Client: My target is a carboxymuconolactone decarboxylase-like domain-containing protein from Pseudomonadota, and my binder is an antibody Fv.

Target sequence: MTTLNIHPKKHLPESIHYLYQVHQNILDLDLIARSLYHLVLLRASQINGCAFCVKMHIAEALADGEVQSRLDRLVVWRHCNDYTDQEKAAFAWVEALTTLHALTDYEPLRITLLKYFSEPQISALTLLIGMINLWNRIAISQH

Starting heavy and light chains: VH: QVQLVQSGAEVKKPGASVKVSCKAFGYNLEYYEVHWVRQAPGQGLEWVGWINVSNGRTNYAQKFQGRVTMTRDTSISTAYMELSRLRSDDTAVYYCARDWITLENLVIWGQGTMVTVSS VL: DIQMTQSPSSVSASVGDRVTIACRASESIGKALNWYQQRPGKAPQLLIYAADFLYSGVPSRFSGSGSGTDFTLTINSLQPEDFATYYCQQFLSDESTFGGGTKLEIK

Predicted structure:
Amino acid sequence: MTTLNIHPKKHLPESIHYLYQVHQNILDLDLIARSLYHLVLLRASQINGCAFCVKMHIAEALADGEVQSRLDRLVVWRHCNDYTDQEKAAFAWVEALTTLHALTDYEPLRITLLKYFSEPQISALTLLIGMINLWNRIAISQH
Amino acid sequence: QVQLVQSGAEVKKPGASVKVSCKAFGYNLEYYEVHWVRQAPGQGLEWVGWINVSNGRTNYAQKFQGRVTMTRDTSISTAYMELSRLRSDDTAVYYCARDWITLENLVIWGQGTMVTVSS
Amino acid sequence: DIQMTQSPSSVSASVGDRVTIACRASESIGKALNWYQQRPGKAPQLLIYAADFLYSGVPSRFSGSGSGTDFTLTINSLQPEDFATYYCQQFLSDESTFGGGTKLEIK
Repeated sequence: MTTLNIHPKKHLPESIHYLYQVHQNILDLDLIARSLYHLVLLRASQINGCAFCVKMHIAEALADGEVQSRLDRLVVWRHCNDYTDQEKAAFAWVEALTTLHALTDYEPLRITLLKYFSEPQISALTLLIGMINLWNRIAISQH
Repeated sequence: QVQLVQSGAEVKKPGASVKVSCKAFGYNLEYYEVHWVRQAPGQGLEWVGWINVSNGRTNYAQKFQGRVTMTRDTSISTAYMELSRLRSDDTAVYYCARDWITLENLVIWGQGTMVTVSS
Repeated sequence: DIQMTQSPSSVSASVGDRVTIACRASESIGKALNWYQQRPGKAPQLLIYAADFLYSGVPSRFSGSGSGTDFTLTINSLQPEDFATYYCQQFLSDESTFGGGTKLEIK
């Protein structure tokens, strides 16, 4: 028979559909490069401990031409030269918005982001991080 | 473009087993549930079960419990359905179909595999 | 398990007609319902998911409605390619089930 999981997408398929549409709208704006998109999704998923999400985003990144070594080292991105300064600015934003700490000062992070991204791009990145955290929670609820 | 291609038609005698394959082309099958649906000649659609390709978990319709086994081989992007102790009323076209990642709907269907069980 | 009852079992109609097809669940399924079209000799194709969302590429003359136990598929202004068999499917319960089908024939 089935597992004892509770499946939001079976009980609330309309709500899940609208969430998917929001996610696709963000992608359709074409404000965030596909390579960075995959790394952002993966980094958030690593932090949140979503095993299914990590595996899925690695596979999707590889399918879009990402190299395995960059995926392997993402967990230690601060300490390697595999990423551009633009990518590292985004990873810092992912971490700050995924592991929320009451004392975090977000202004230095925004200043750094503005060196590499426009305000619309930062807004899209911020929404994408929110969406990935939402998807991670839904997936984890079914572990 | 994602496609599901199934193995060819089978003719079996009552009491035998059949194993139908479903190979994915395009995207990685590993992150999807694969459903099996059959259709007897002139009849409607009947759900047989699903397999989660990522972790191998299965869920079978009660009617098929004990006679159906669904497996997968992620290295070749292939799912399998094996039905044992075949009866003449198992004669049907067997379809595999893939759900959408975020919605429980059957978007991509294989072409179907005719399984004929006759004495 | 949840039983799905479709009506009518068949319908005869002309190009240009409006047709409605009903599907009733034996217990509430919320909006966990799909509609499929199956042309003779072909695999089914998804038309409508989550009761009323049109799948990509499906013509706007198709629409779905309903929630709970009573659902309707409507085809406005039938076209020659719409003569097929239509199935509803619930996906709420662990054992998914299909309706018995509605065959739409040219008059």

Where does the antibody sit?

Consultant: On a helical surface, with the light chain around target K10 to Y18 and the heavy chain reaching from K9 and Y20 across to K55, M56 and A59. Numbering runs sequentially along each chain, not by an antibody scheme. All structures and binding effects here are computed, and none has been checked by experiment.

Client: Light F91, in CDR-L3, rests against target K10 and P13. Is F to W at position 91 an upgrade or a downgrade?

Consultant: A predicted downgrade, so the starting design remains our reference, the best so far. The mutant has no reliable placement, though the larger ring may fit poorly.

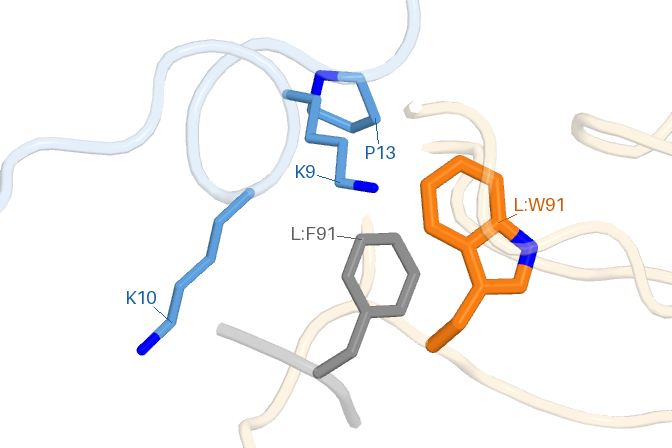
Light F to W at position 91, with the old side chain gray, the new one orange and target K9, K10 and P13 blue. In every panel, a dashed line is a polar contact in that particular model; only those that persist from model to model count as bonds in the text.

Client: Light A32, in CDR-L1, just grazes target K10 and P13. What does A to L at position 32 do to affinity?

Consultant: Lowers it, by prediction. The new contacts are uncertain, but there may be little room beyond alanine's methyl group.

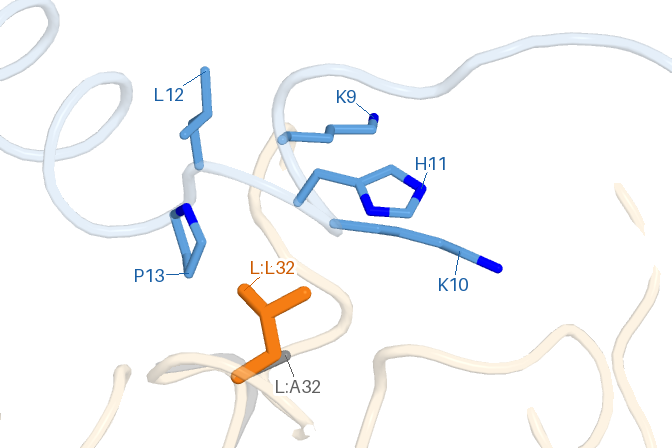
Light A to L at position 32, laid onto the earlier design's pose, with target K9 through P13.

Client: Back at light F91, against target K10 and P13, would F to V at position 91 be worth keeping?

Consultant: No, predicted binding declines. No dependable pose emerges; valine is perhaps too short to cover the same surface.

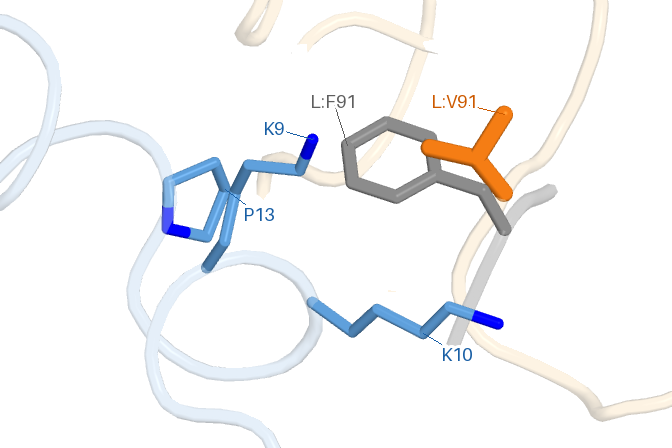
Light F to V at position 91, with target K9, K10 and P13.

Client: Light L92, in CDR-L3, lies against target K10 and H11. Is L to E at position 92 an improvement?

Consultant: No, a predicted regression, with the pose unresolved. Glutamate might seem a natural partner for lysine, but leucine's nonpolar contact may matter more.

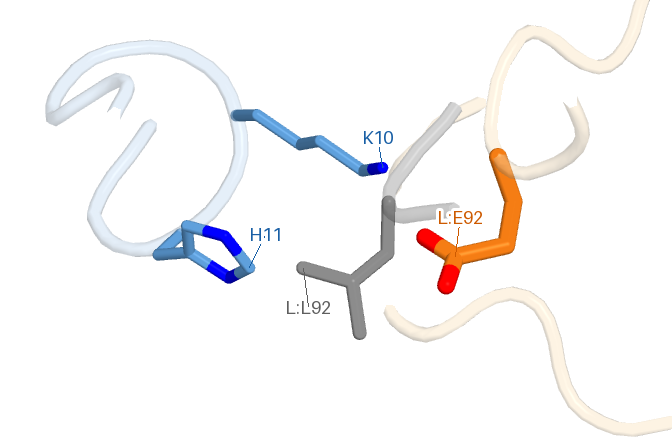
Light L to E at position 92, with target K10 and H11.

Client: Heavy W100, in CDR-H3, leans on target Y20. Does W to H at position 100 leave binding unchanged?

Consultant: No, modelled binding goes up, and this mutant becomes the reference. Heavy H100 meets target F52, and its backbone hydrogen-bonds to K9. Heavy T102 also gains target A139, and heavy L103 gains target W135, suggesting that the smaller ring lets the loop settle differently.

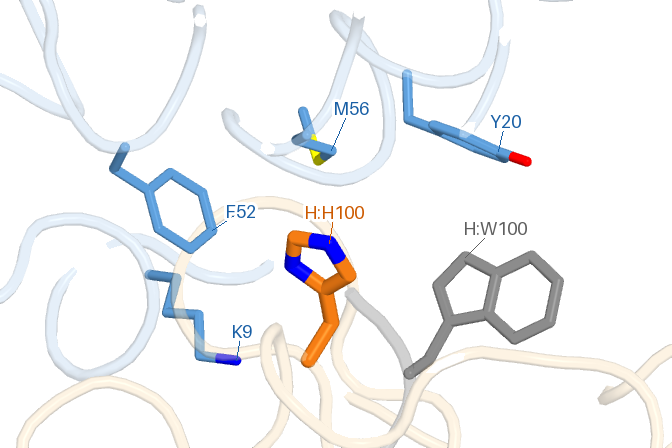
Heavy W to H at position 100, with target K9, Y20, F52 and M56.

Client: Light A32 still skims target K10 and P13. Is A to Q at position 32 a step up or down?

Consultant: A large step down in the predictions, with no trustworthy pose. Polar glutamine and nonpolar leucine both lose, which points to size as a shared problem.

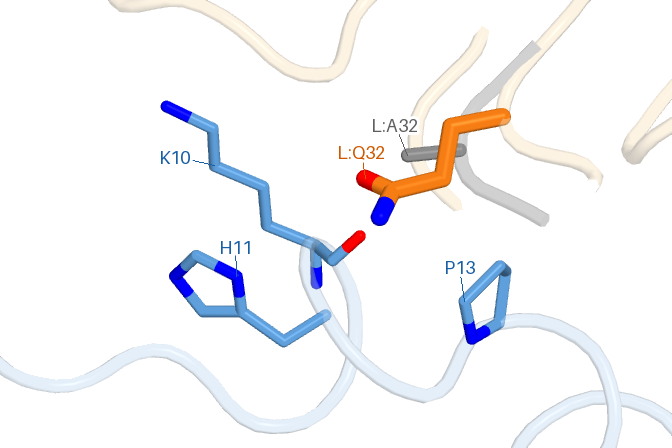
Light A to Q at position 32, with target K10, H11 and P13.

Client: Light Y49, in the framework, touches target H17 and hydrogen-bonds to it. How does Y to F at position 49 affect affinity?

Consultant: Predicted affinity holds steady, and the reference keeps tyrosine. Phenylalanine retains the H17 contact without the hydrogen bond, so the hydroxyl seems to add little.

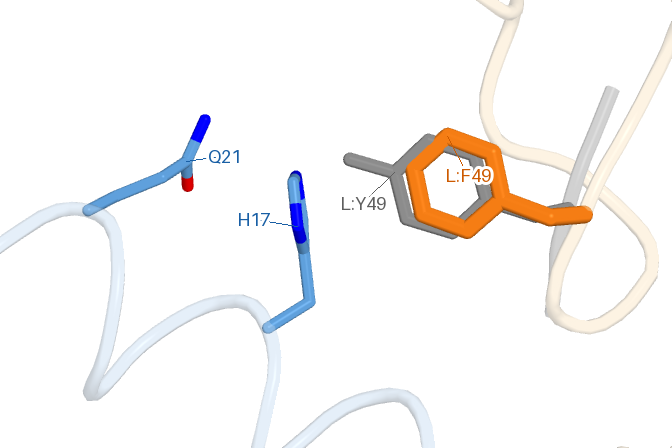
Light Y to F at position 49, with target H17 and Q21.

Client: Heavy Y31, in CDR-H1, nestles among target F52, K55, M56 and A59 and hydrogen-bonds to the K55 backbone. Is Y to F at position 31 worth adopting?

Consultant: Yes, predicted binding improves, and the swap joins the reference. Phenylalanine keeps those neighbours without the hydrogen bond, while heavy L103 gains target Y20. On this largely nonpolar patch, stripping water from a hydroxyl may cost more than its bond repays.

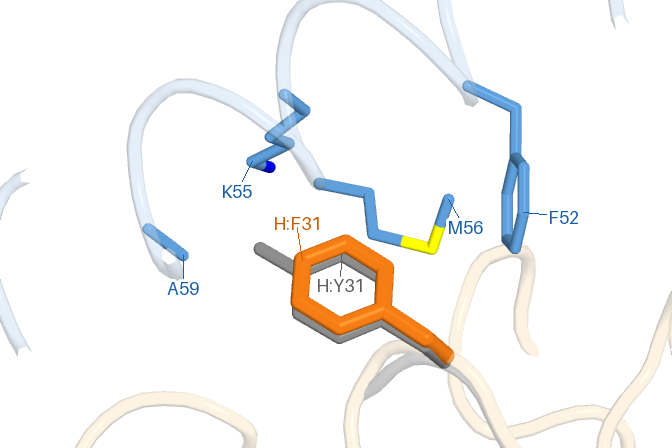
Heavy Y to F at position 31, with target F52, K55, M56 and A59.

Client: Light F91 still covers target K10 and P13. Does F to L at position 91 improve binding?

Consultant: No, it is expected to weaken it. Leucine only brushes K10 and loses P13, so being hydrophobic is apparently not enough.

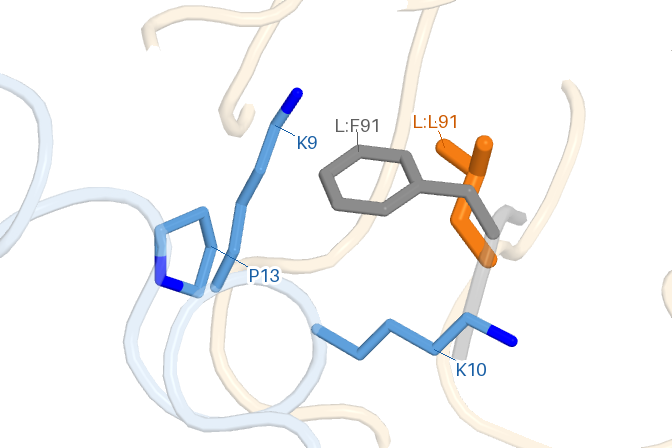
Light F to L at position 91, with target K9, K10 and P13.

Client: Heavy I101, in CDR-H3, contacts target F52. Does binding stay the same with I to G at position 101?

Consultant: No, computed binding rises, making this the reference. Glycine itself hardly reaches target K9, but heavy H100 and T102 now lie against target Y20, with H100 hydrogen-bonding to it. In exchange, heavy H100 and L103 lose their backbone hydrogen bonds to target K9, and L103 leaves target W135. Glycine's flexibility may let the loop turn toward Y20.

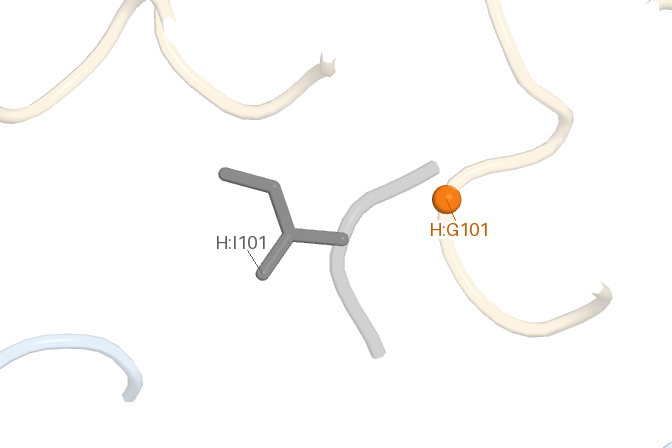
Heavy I to G at position 101, with the old binder laid onto the new pose and no target residue near enough to draw.

Client: Light Y49 now touches target P13 and H17 and hydrogen-bonds to the P13 backbone. Is Y to T at position 49 an upgrade or a downgrade?

Consultant: Neither; it is a predicted sideways move, so tyrosine stays. Threonine makes only glancing contact with H17. Elsewhere, the heavy G101 backbone hydrogen-bonds to target K9 and light F53 reaches target Q21, which might offset the lost ring.

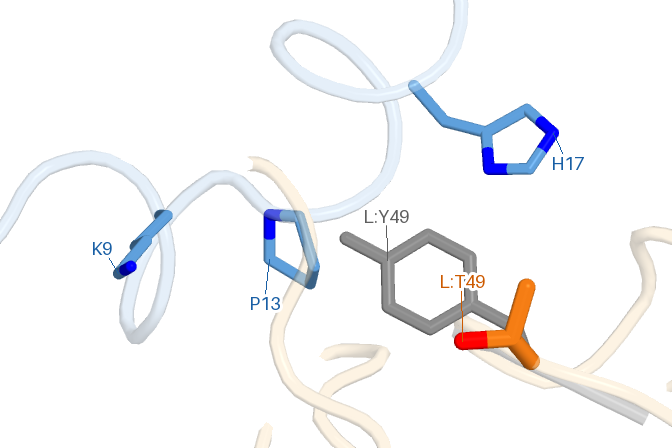
Light Y to T at position 49, with target K9, P13 and H17.

Client: In this reference, light F91 again sits on target K10 and P13. What does F to W at position 91 do to affinity here?

Consultant: It lowers predicted affinity, as before. The tryptophan's backbone hydrogen-bonds to K10, and heavy G101 and E104 gain contacts with target K9, but the ring's fit against K10 and P13 is gone. That fit probably outweighs the additions.

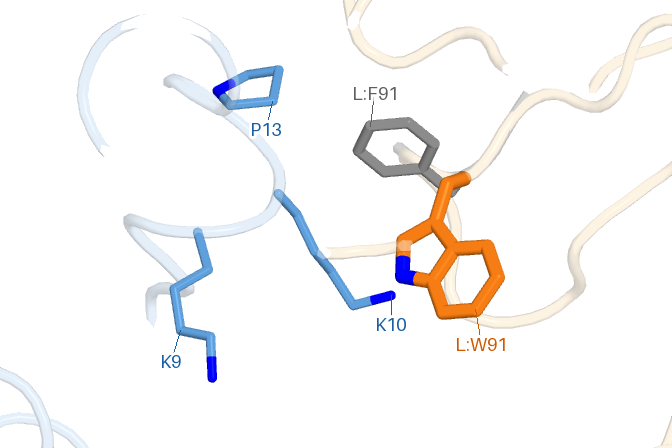
Light F to W at position 91, with target K9, K10 and P13.

Client: Light D52, in CDR-L2, lies near the similarly charged target E14. Would D to R at position 52 be worth keeping?

Consultant: Yes, modelled binding improves, and the reference takes it on. Arginine forms a salt bridge with E14 and a hydrogen bond to target Y18. Turning repulsion into attraction is the likely benefit.

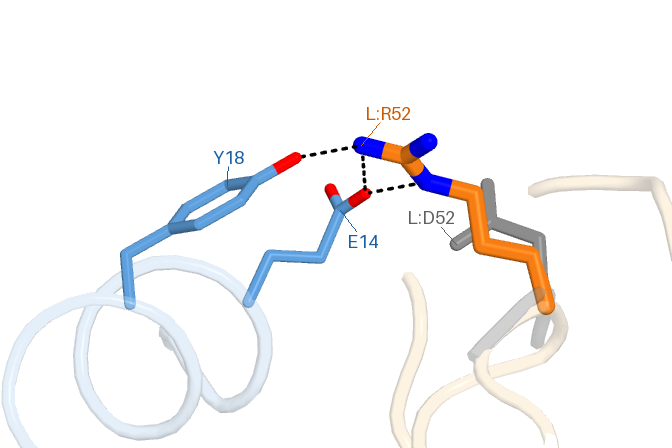
Light D to R at position 52, with target E14 and Y18.

Client: Light A50, also in CDR-L2, rests on target P13. Is A to N at position 50 an improvement?

Consultant: No, a predicted regression. Asparagine keeps the P13 contact and adds a hydrogen bond to its backbone, so the contacts do not explain the loss.

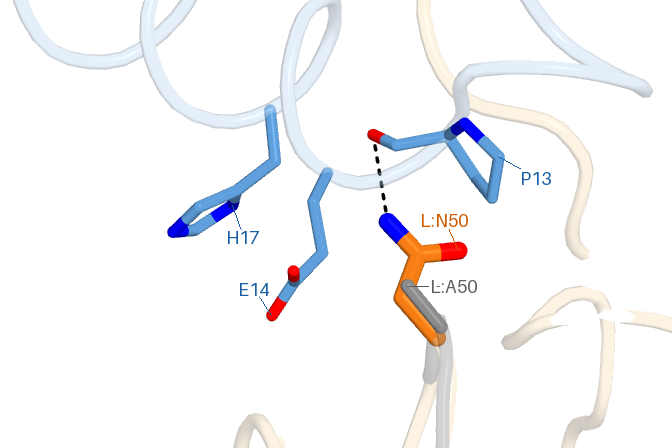
Light A to N at position 50, with target P13, E14 and H17.

Client: Which design comes out best overall?

Consultant: The one combining heavy F31, H100 and G101 with light R52. It is predicted to bind far better than the start, with a confidently modelled interface.

Its sequences: VH: QVQLVQSGAEVKKPGASVKVSCKAFGYNLEFYEVHWVRQAPGQGLEWVGWINVSNGRTNYAQKFQGRVTMTRDTSISTAYMELSRLRSDDTAVYYCARDHGTLENLVIWGQGTMVTVSS VL: DIQMTQSPSSVSASVGDRVTIACRASESIGKALNWYQQRPGKAPQLLIYAARFLYSGVPSRFSGSGSGTDFTLTINSLQPEDFATYYCQQFLSDESTFGGGTKLEIK

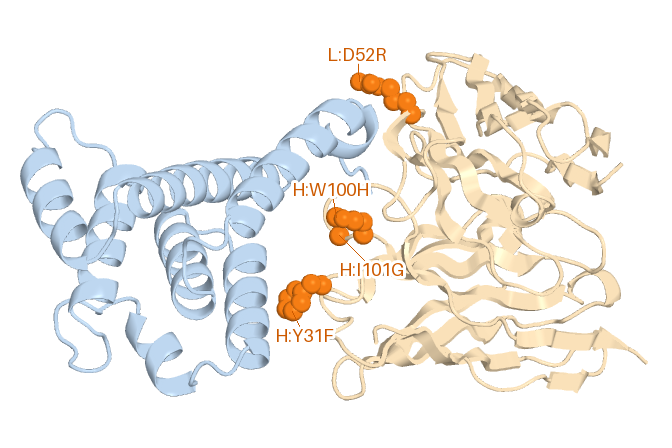
The whole final complex, with the target pale blue, the binder pale orange and side chains that differ from the start as orange spheres.

Client: So what does this target want from a binder?

Consultant: On the heavy chain, the predictions favor phenylalanine over tyrosine at 31, against target F52, K55, M56 and A59. They favor histidine at 100 and glycine at 101, in a loop that gathers heavy H100, T102 and L103 around target Y20.

On the light chain, they favor phenylalanine at 91 against target K10 and P13, leucine over glutamate at 92, small alanines at 32 and 50, and arginine at 52 facing target E14. Light 49 tolerates phenylalanine or threonine.

Salt bridges also join heavy E30 to target K55, heavy E104 to target K9 and light K31 to target E14, while light F53 covers target E14, H17 and Y18, though no swap tests their worth.

The predictions argue against bulk at light 32, asparagine at light 50, negative charge at light 52 or 92, and tryptophan, valine or leucine at light 91. An added hydrogen bond alone is no sign of better predicted binding.